# Fitting a minibinder to a DUF7793 protein

How can a small helical protein cover a surface that mixes oily side chains with charged ones? Burying nonpolar groups is generally favorable, whereas taking a charge out of water is costly unless it finds a partner. A DUF7793 domain-containing protein from Bacteroidota poses this problem for a 65-residue binder.

Target sequence: MKNFETEAYTMAINDDLLIEFKVKKNVKLQAKDIWESRDQSVNYMPGKKFFVLFEVDENFDVSVDARRAGASEEYSRHVAAVALCSNRLHEKIIGNLFLKINNPIVPTRFFDDRESAITWLKLQQTK

Starting binder: EEDFAKMSRVLIRFFLRLIDDGEMDIDEALDEIRQAKDEYGGDPRLVRFFERLAERLRRAYAARQ

This is the structural model for those sequences.
Amino acid sequence: MKNFETEAYTMAINDDLLIEFKVKKNVKLQAKDIWESRDQSVNYMPGKKFFVLFEVDENFDVSVDARRAGASEEYSRHVAAVALCSNRLHEKIIGNLFLKINNPIVPTRFFDDRESAITWLKLQQTK
Amino acid sequence: EEDFAKMSRVLIRFFLRLIDDGEMDIDEALDEIRQAKDEYGGDPRLVRFFERLAERLRRAYAARQ
């Protein structure tokens, strides 16, 4: 397992290919954060595809370029599935709009609880 | 109340950014708020929240024109 942290997020890369990615409070996520986290994952376990639990926090914000990065074909080369997780209403609205607008190539789904998100990600691993 | 005020600020910022980036126009944003109001219409506090959110978004958008 590897842990990596910046001023924008924390990331735990588990040996079973699960990534727990959590955005810090009052952060506007940038495309560089997406690519940096991908690079750390690839460097830790080369040749693997990962399953990301993306946990948002209060006042979550994301740039256009970060949304495009997470929805892109390039991201899908290293990430097999993304679960977006939050129990706050405004974050649910934002997450569902993200899915509607960006139509990510990586299978991406919103959950309002962590257990359901992890269960779904593990099902993606068996495909 | 305090949670609703924070939620309003975050959602207004998010919608205005989508509009500025050309991913959505004002009418589409207001329609998304109306759809959310309909989905959560069983809670009168949330109905009020979405109505005020739409009003605030209209004002913020108009001020930019």

All structures and outcomes here are computed predictions, and none has been checked by experiment. Each mutant is made from, and compared with, the best design so far, called the incumbent.

## Tyrosine in place of Glu2

Q: The binder's Glu2, in the opening loop, has no lasting target contact. What does tyrosine do there?

A: The mutant far outperforms the starting design in silico and becomes the incumbent. Tyr2 rests against target Leu89, probably extending the buried nonpolar surface.

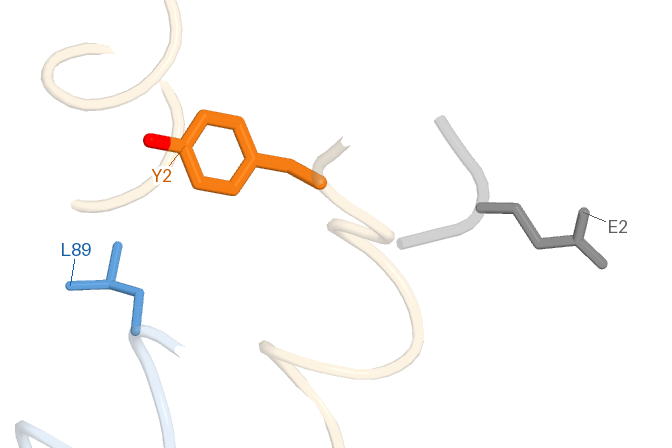
Tyrosine in place of Glu2 near target Leu89, with the old binder overlaid on the new pose, the old side chain gray, the new orange and target residues blue. These views use one predicted model apiece and draw its polar contacts as dashes; the discussion ignores those that don't recur across predictions.

## Lysine in place of Val10, valine in place of Leu11

Q: In binder helix 1, Val10 touches target His90, while Leu11 touches His90, Ile93 and Ile94. How do lysine and valine fare?

A: The modelled interaction gets much weaker, so the incumbent stays. No reliable pose emerges; either the added charge or the shorter side chain at 11 could be responsible.

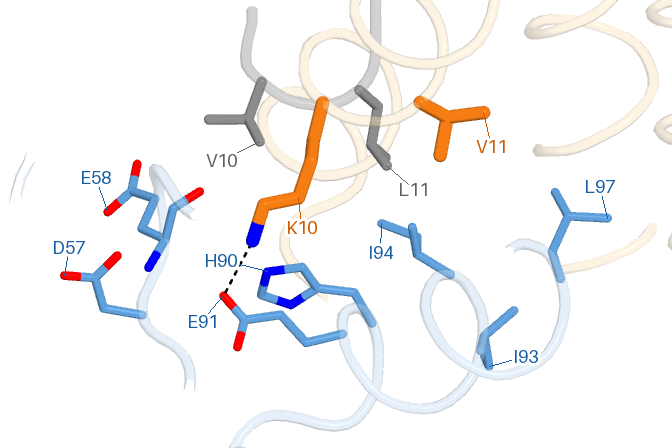
Lysine at 10 and valine at 11, near target His90, Ile93 and Ile94.

## Serine in place of Arg17, leucine in place of Ala36

Q: Binder Arg17 forms a salt bridge with target Asp61 but lies against the like-charged Lys28. Ala36, in helix 2, grazes target Ile93. What follows with serine and leucine?

A: A large predicted gain makes this mutant the incumbent. Ser17 has no stable contact, while Leu36 nestles against Ile93. Binder Arg13 now touches target Asp61 and hydrogen-bonds to the Phe60 backbone, and binder Glu23 hydrogen-bonds to target Asn102. Reduced repulsion and fuller packing are both plausible causes.

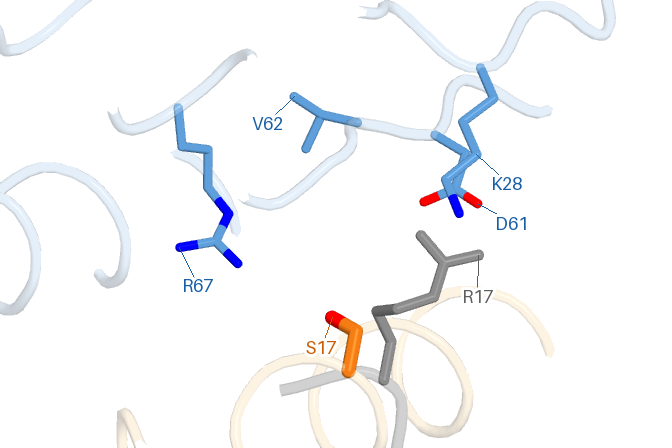
Serine in place of Arg17, with target Lys28, Asp61, Val62 and Arg67.

## Aspartate in place of Glu32, threonine in place of Leu36

Q: In binder helix 2, Glu32 touches target Leu97 and pairs with Lys100, and Leu36 covers Ile93. What about aspartate and threonine?

A: This mutant underperforms badly in silico and is dropped. Asp32 keeps the salt bridge, but Thr36 loses Ile93, and binder Arg13 loses target Phe60 and Asp61. Thinner nonpolar coverage may contribute.

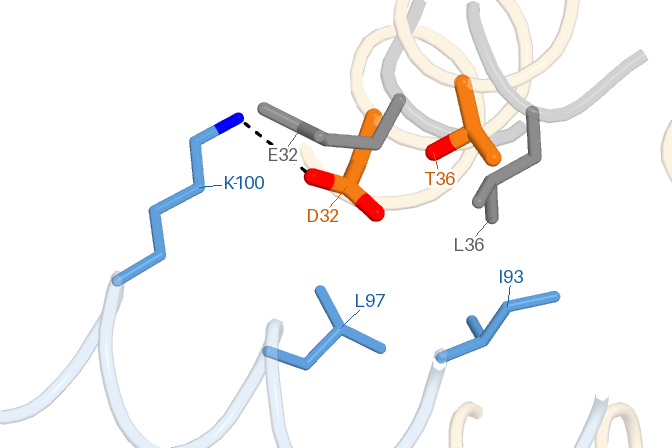
Aspartate at 32 and threonine at 36, with target Ile93, Leu97 and Lys100.

## Glutamate in place of Leu11

Q: Binder Leu11 sits against target His90, Ile93 and Ile94. How does glutamate compare?

A: The modelled interaction weakens sharply, and leucine stays. The binder's placement becomes uncertain, probably because a carboxylate gives up water for little return beside two isoleucines.

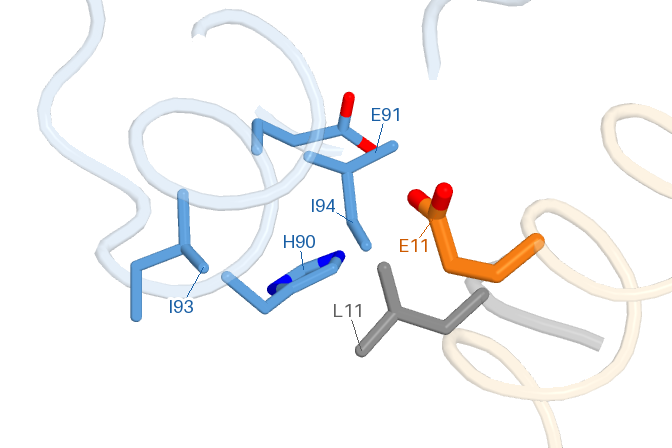
Glutamate in place of Leu11, with target His90, Glu91, Ile93 and Ile94.

## Proline in place of Leu11, glutamine in place of Leu18

Q: Along binder helix 1, Leu11 meets target His90, Ile93 and Ile94, and Leu18 meets Ile101. What do proline and glutamine bring?

A: The incumbent far outperforms this mutant in silico. No dependable pose is found. Proline tends to disrupt helices and lacks leucine's reach, though glutamine's share is unknown.

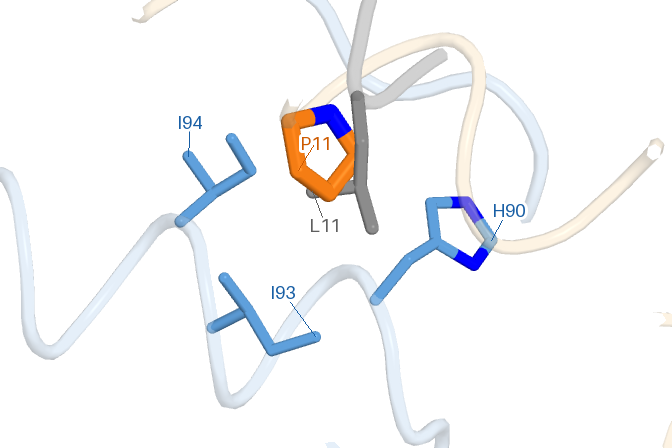
Proline in place of Leu11, with target His90, Ile93 and Ile94.

## Alanine in place of Val10 and Leu18

Q: Binder Val10 touches target His90, and Leu18 touches Ile101. What happens with alanine at both?

A: The modelled interaction gets stronger, and both changes carry forward. Ala10 brushes target His90 and Ile94, and Ala18 brushes Arg67. Binder Phe14 gains target Ile101 and binder Asp21 pairs with Arg68, although Arg13 loses its backbone hydrogen bond. Smaller side chains may let the helix settle differently.

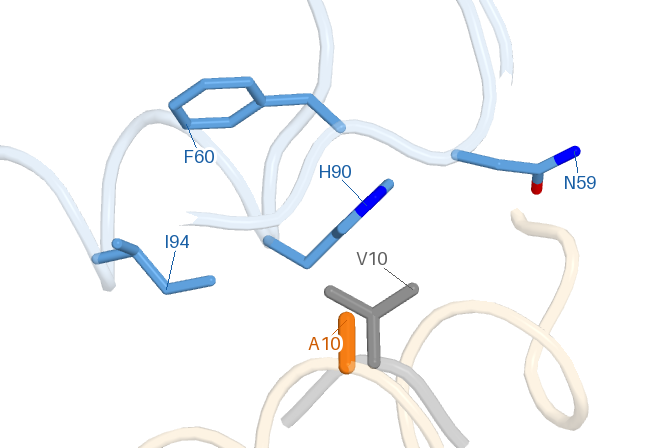
Alanine in place of Val10, with target Asn59, Phe60, His90 and Ile94.

## Alanine in place of Leu11, leucine in place of Tyr40

Q: Binder Leu11 contacts target His90, Ile93 and Ile94, while Tyr40 in helix 2 contacts Leu89. How do alanine and leucine fare?

A: The mutant underperforms by a wide margin in silico and is set aside. Its position on the target is unresolved. Alanine probably leaves a gap, but the two effects cannot be separated.

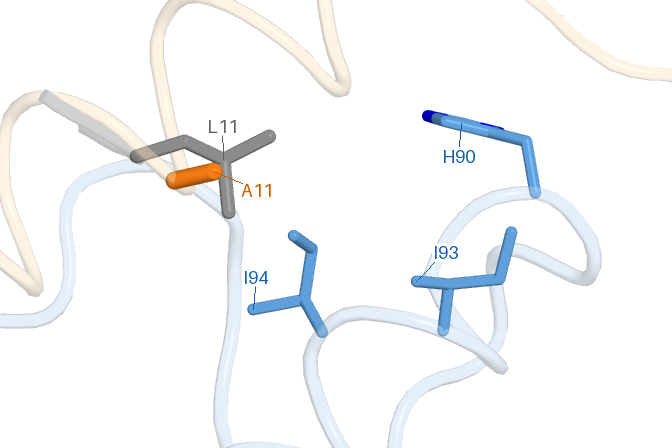
Alanine in place of Leu11, with target His90, Ile93 and Ile94.

## Asparagine in place of Met7, aspartate in place of Ala18

Q: In binder helix 1, Met7 lies against target Leu89 and His90, and Ala18 skims Arg67. What comes of asparagine and aspartate?

A: Predicted binding is much weaker, and neither change is kept. Asn7 hydrogen-bonds to His90 but loses Leu89. Asp18 pairs with Arg67, while binder Glu23 loses its bonds to Arg67 and Asn102. The new polar contacts apparently fail to repay those losses.

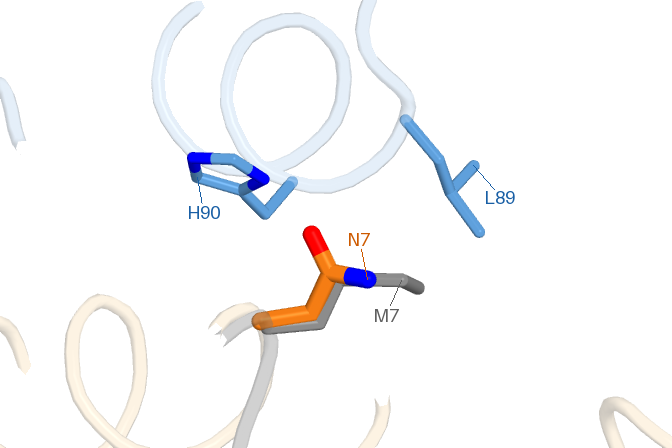
Asparagine in place of Met7, with target Leu89 and His90.

## Glutamine in place of Phe14, leucine in place of Tyr40

Q: Binder Phe14, in helix 1, touches target Arg67, Ile94, Leu97 and Ile101; Tyr40 touches Leu89. What do glutamine and leucine do?

A: The modelled interaction becomes far weaker, leaving the incumbent in place. No trustworthy pose results. An amide probably suits Phe14's oily surroundings poorly, though leucine at 40 may also hurt.

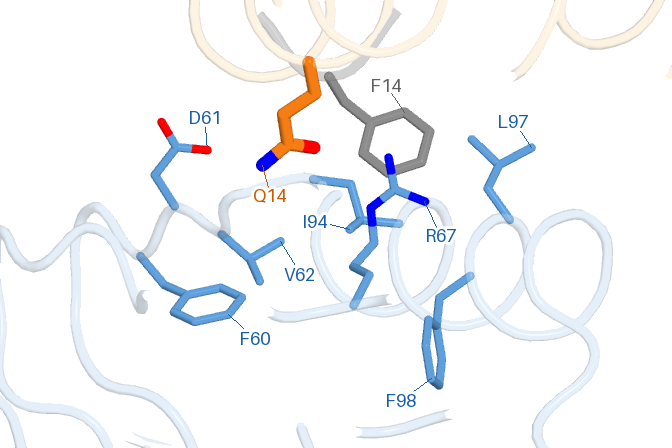
Glutamine in place of Phe14, overlaid on the earlier design's pose, near target Arg67, Ile94 and Leu97.

## Tryptophan in place of Phe14

Q: Binder Phe14 spans target Arg67, Ile94, Leu97 and Ile101. How does tryptophan compare?

A: The two are about level in silico, so phenylalanine stays. Trp14 keeps these contacts except Ile101, suggesting that a larger ring fits without adding benefit.

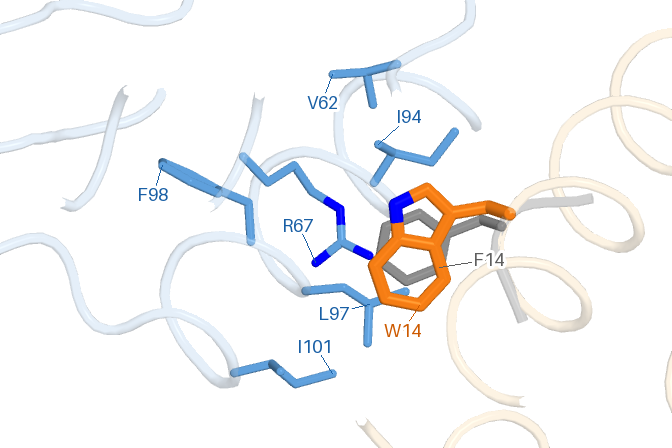
Tryptophan in place of Phe14, near target Arg67, Ile94, Leu97 and Ile101.

## Asparagine in place of Leu11, glutamate in place of Arg13

Q: Binder Leu11 covers target His90, Ile93 and Ile94, and Arg13 pairs with Asp61. What about asparagine and glutamate?

A: The mutant falls far behind in silico and is discarded. The prediction settles on no clear pose. Either a polar group beside the isoleucines or an acid facing Asp61 could explain this.

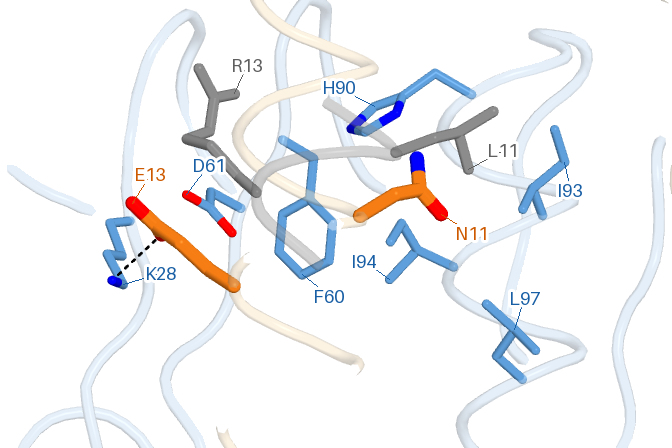
Asparagine at 11 and glutamate at 13, near target Asp61, His90, Ile93 and Ile94.

## Threonine in place of Met7

Q: Binder Met7 reaches target Leu89 and His90. What does threonine do?

A: It underperforms in silico, so methionine remains. Thr7 touches only His90, while binder Leu11 loses His90 and binder Leu46 loses Leu89. Like asparagine, threonine seems too short and polar to cover Leu89.

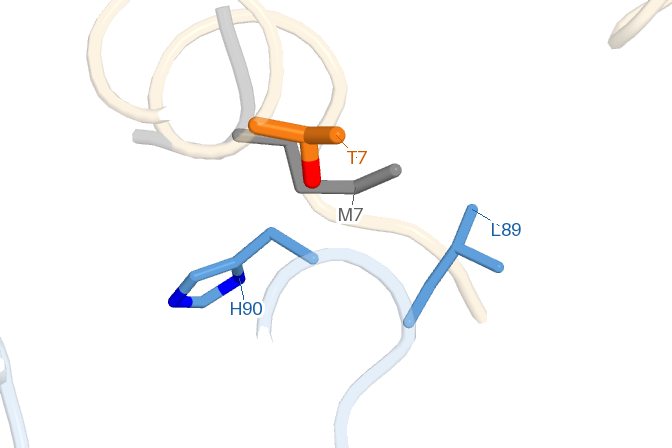
Threonine in place of Met7, with target Leu89 and His90.

## Serine in place of Asp21, histidine in place of Glu23

Q: Binder Asp21, in helix 1, touches target Val64 and pairs with Arg68. Glu23, in the following loop, pairs with Arg67, touches Ile101 and hydrogen-bonds to Asn102. How do serine and histidine fare?

A: The modelled interaction weakens greatly, and the incumbent holds. Ser21 makes no persistent contact, His23 keeps only Ile101, and binder Arg13 loses its salt bridge. Leaving both target arginines unpaired is a likely cost.

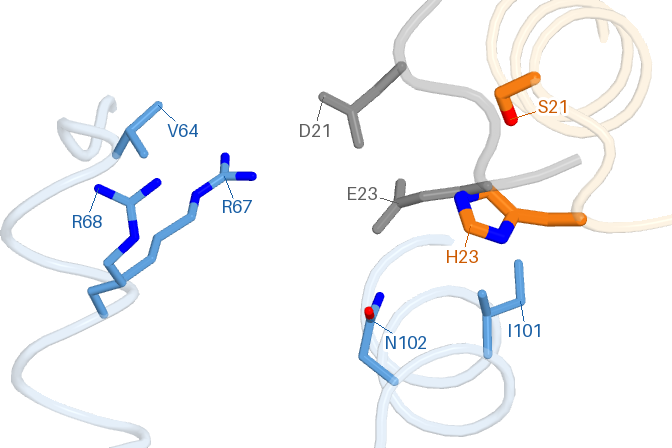
Serine at 21 and histidine at 23, with target Val64, Arg67, Arg68, Ile101 and Asn102.

## Leucine in place of Phe15, glutamine in place of Asp21

Q: Binder Phe15, in helix 1, rests on target Leu97, and Asp21 contacts Val64 and Arg68. What follows with leucine and glutamine?

A: The modelled interaction is essentially unchanged, and the incumbent stays. Leu15 only grazes Leu97; Gln21 keeps Val64 without the salt bridge. That bridge therefore looks dispensable, hinting that Glu23 is the more important acid.

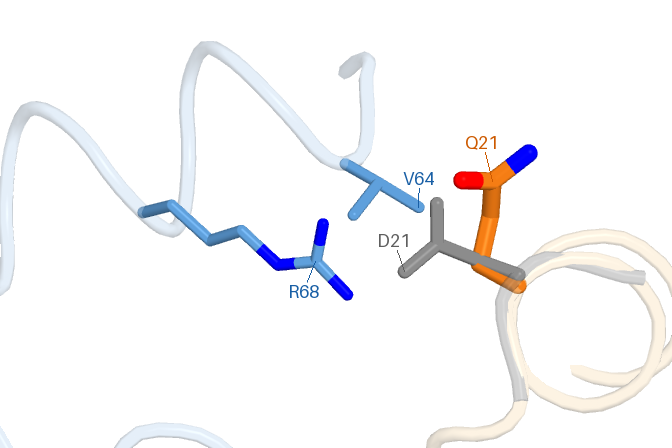
Glutamine in place of Asp21, with target Val64 and Arg68.

## Arginine in place of Ser17

Q: Binder Ser17, in helix 1, lightly touches target Val64. What happens when arginine returns?

A: The mutant roughly ties in silico, so serine stays. Arg17 pairs with target Asp61, hydrogen-bonds to the Val62 backbone and touches Val64, but nearby Lys28 may offset these gains. The tie suggests that Leu36 drove the earlier joint improvement, although the background has since changed.

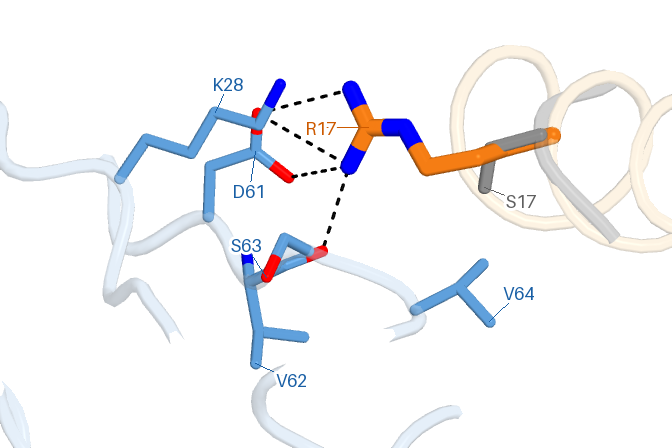
Arginine in place of Ser17, near target Lys28, Asp61, Val62 and Val64.

## The resulting design

The best design carries Tyr2, Ala10, Ser17, Ala18 and Leu36. It far outperforms the starting binder in silico, with a confidently predicted interface.

Final binder: EYDFAKMSRALIRFFLSAIDDGEMDIDEALDEIRQLKDEYGGDPRLVRFFERLAERLRRAYAARQ

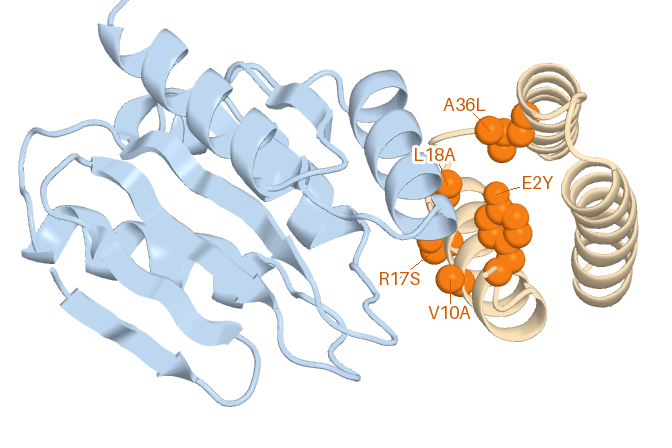
The final complex, with the target pale blue, the binder pale orange and side chains that differ from the start as orange spheres.

## What this target wants

The predictions favor nonpolar coverage of target Leu89, Ile93, Ile94, Leu97 and Ile101. On the binder, this means leucine at 11, an aromatic ring at 14, methionine at 7 and tyrosine at 2. Leucine at 36 and alanines at 10 and 18 also appear favorable, though each was tested only in pairs. Tyr40, Leu46 and Phe50 complete the modelled cover.

Around that patch, the favored design pairs binder Arg13 with target Asp61, Glu23 with Arg67, and Glu32 with Lys100. Positions 15, 17 and 21 seem more tolerant. The predictions argue against short or polar side chains at 7 and 11, and against trading nonpolar contact for an extra hydrogen bond or salt bridge.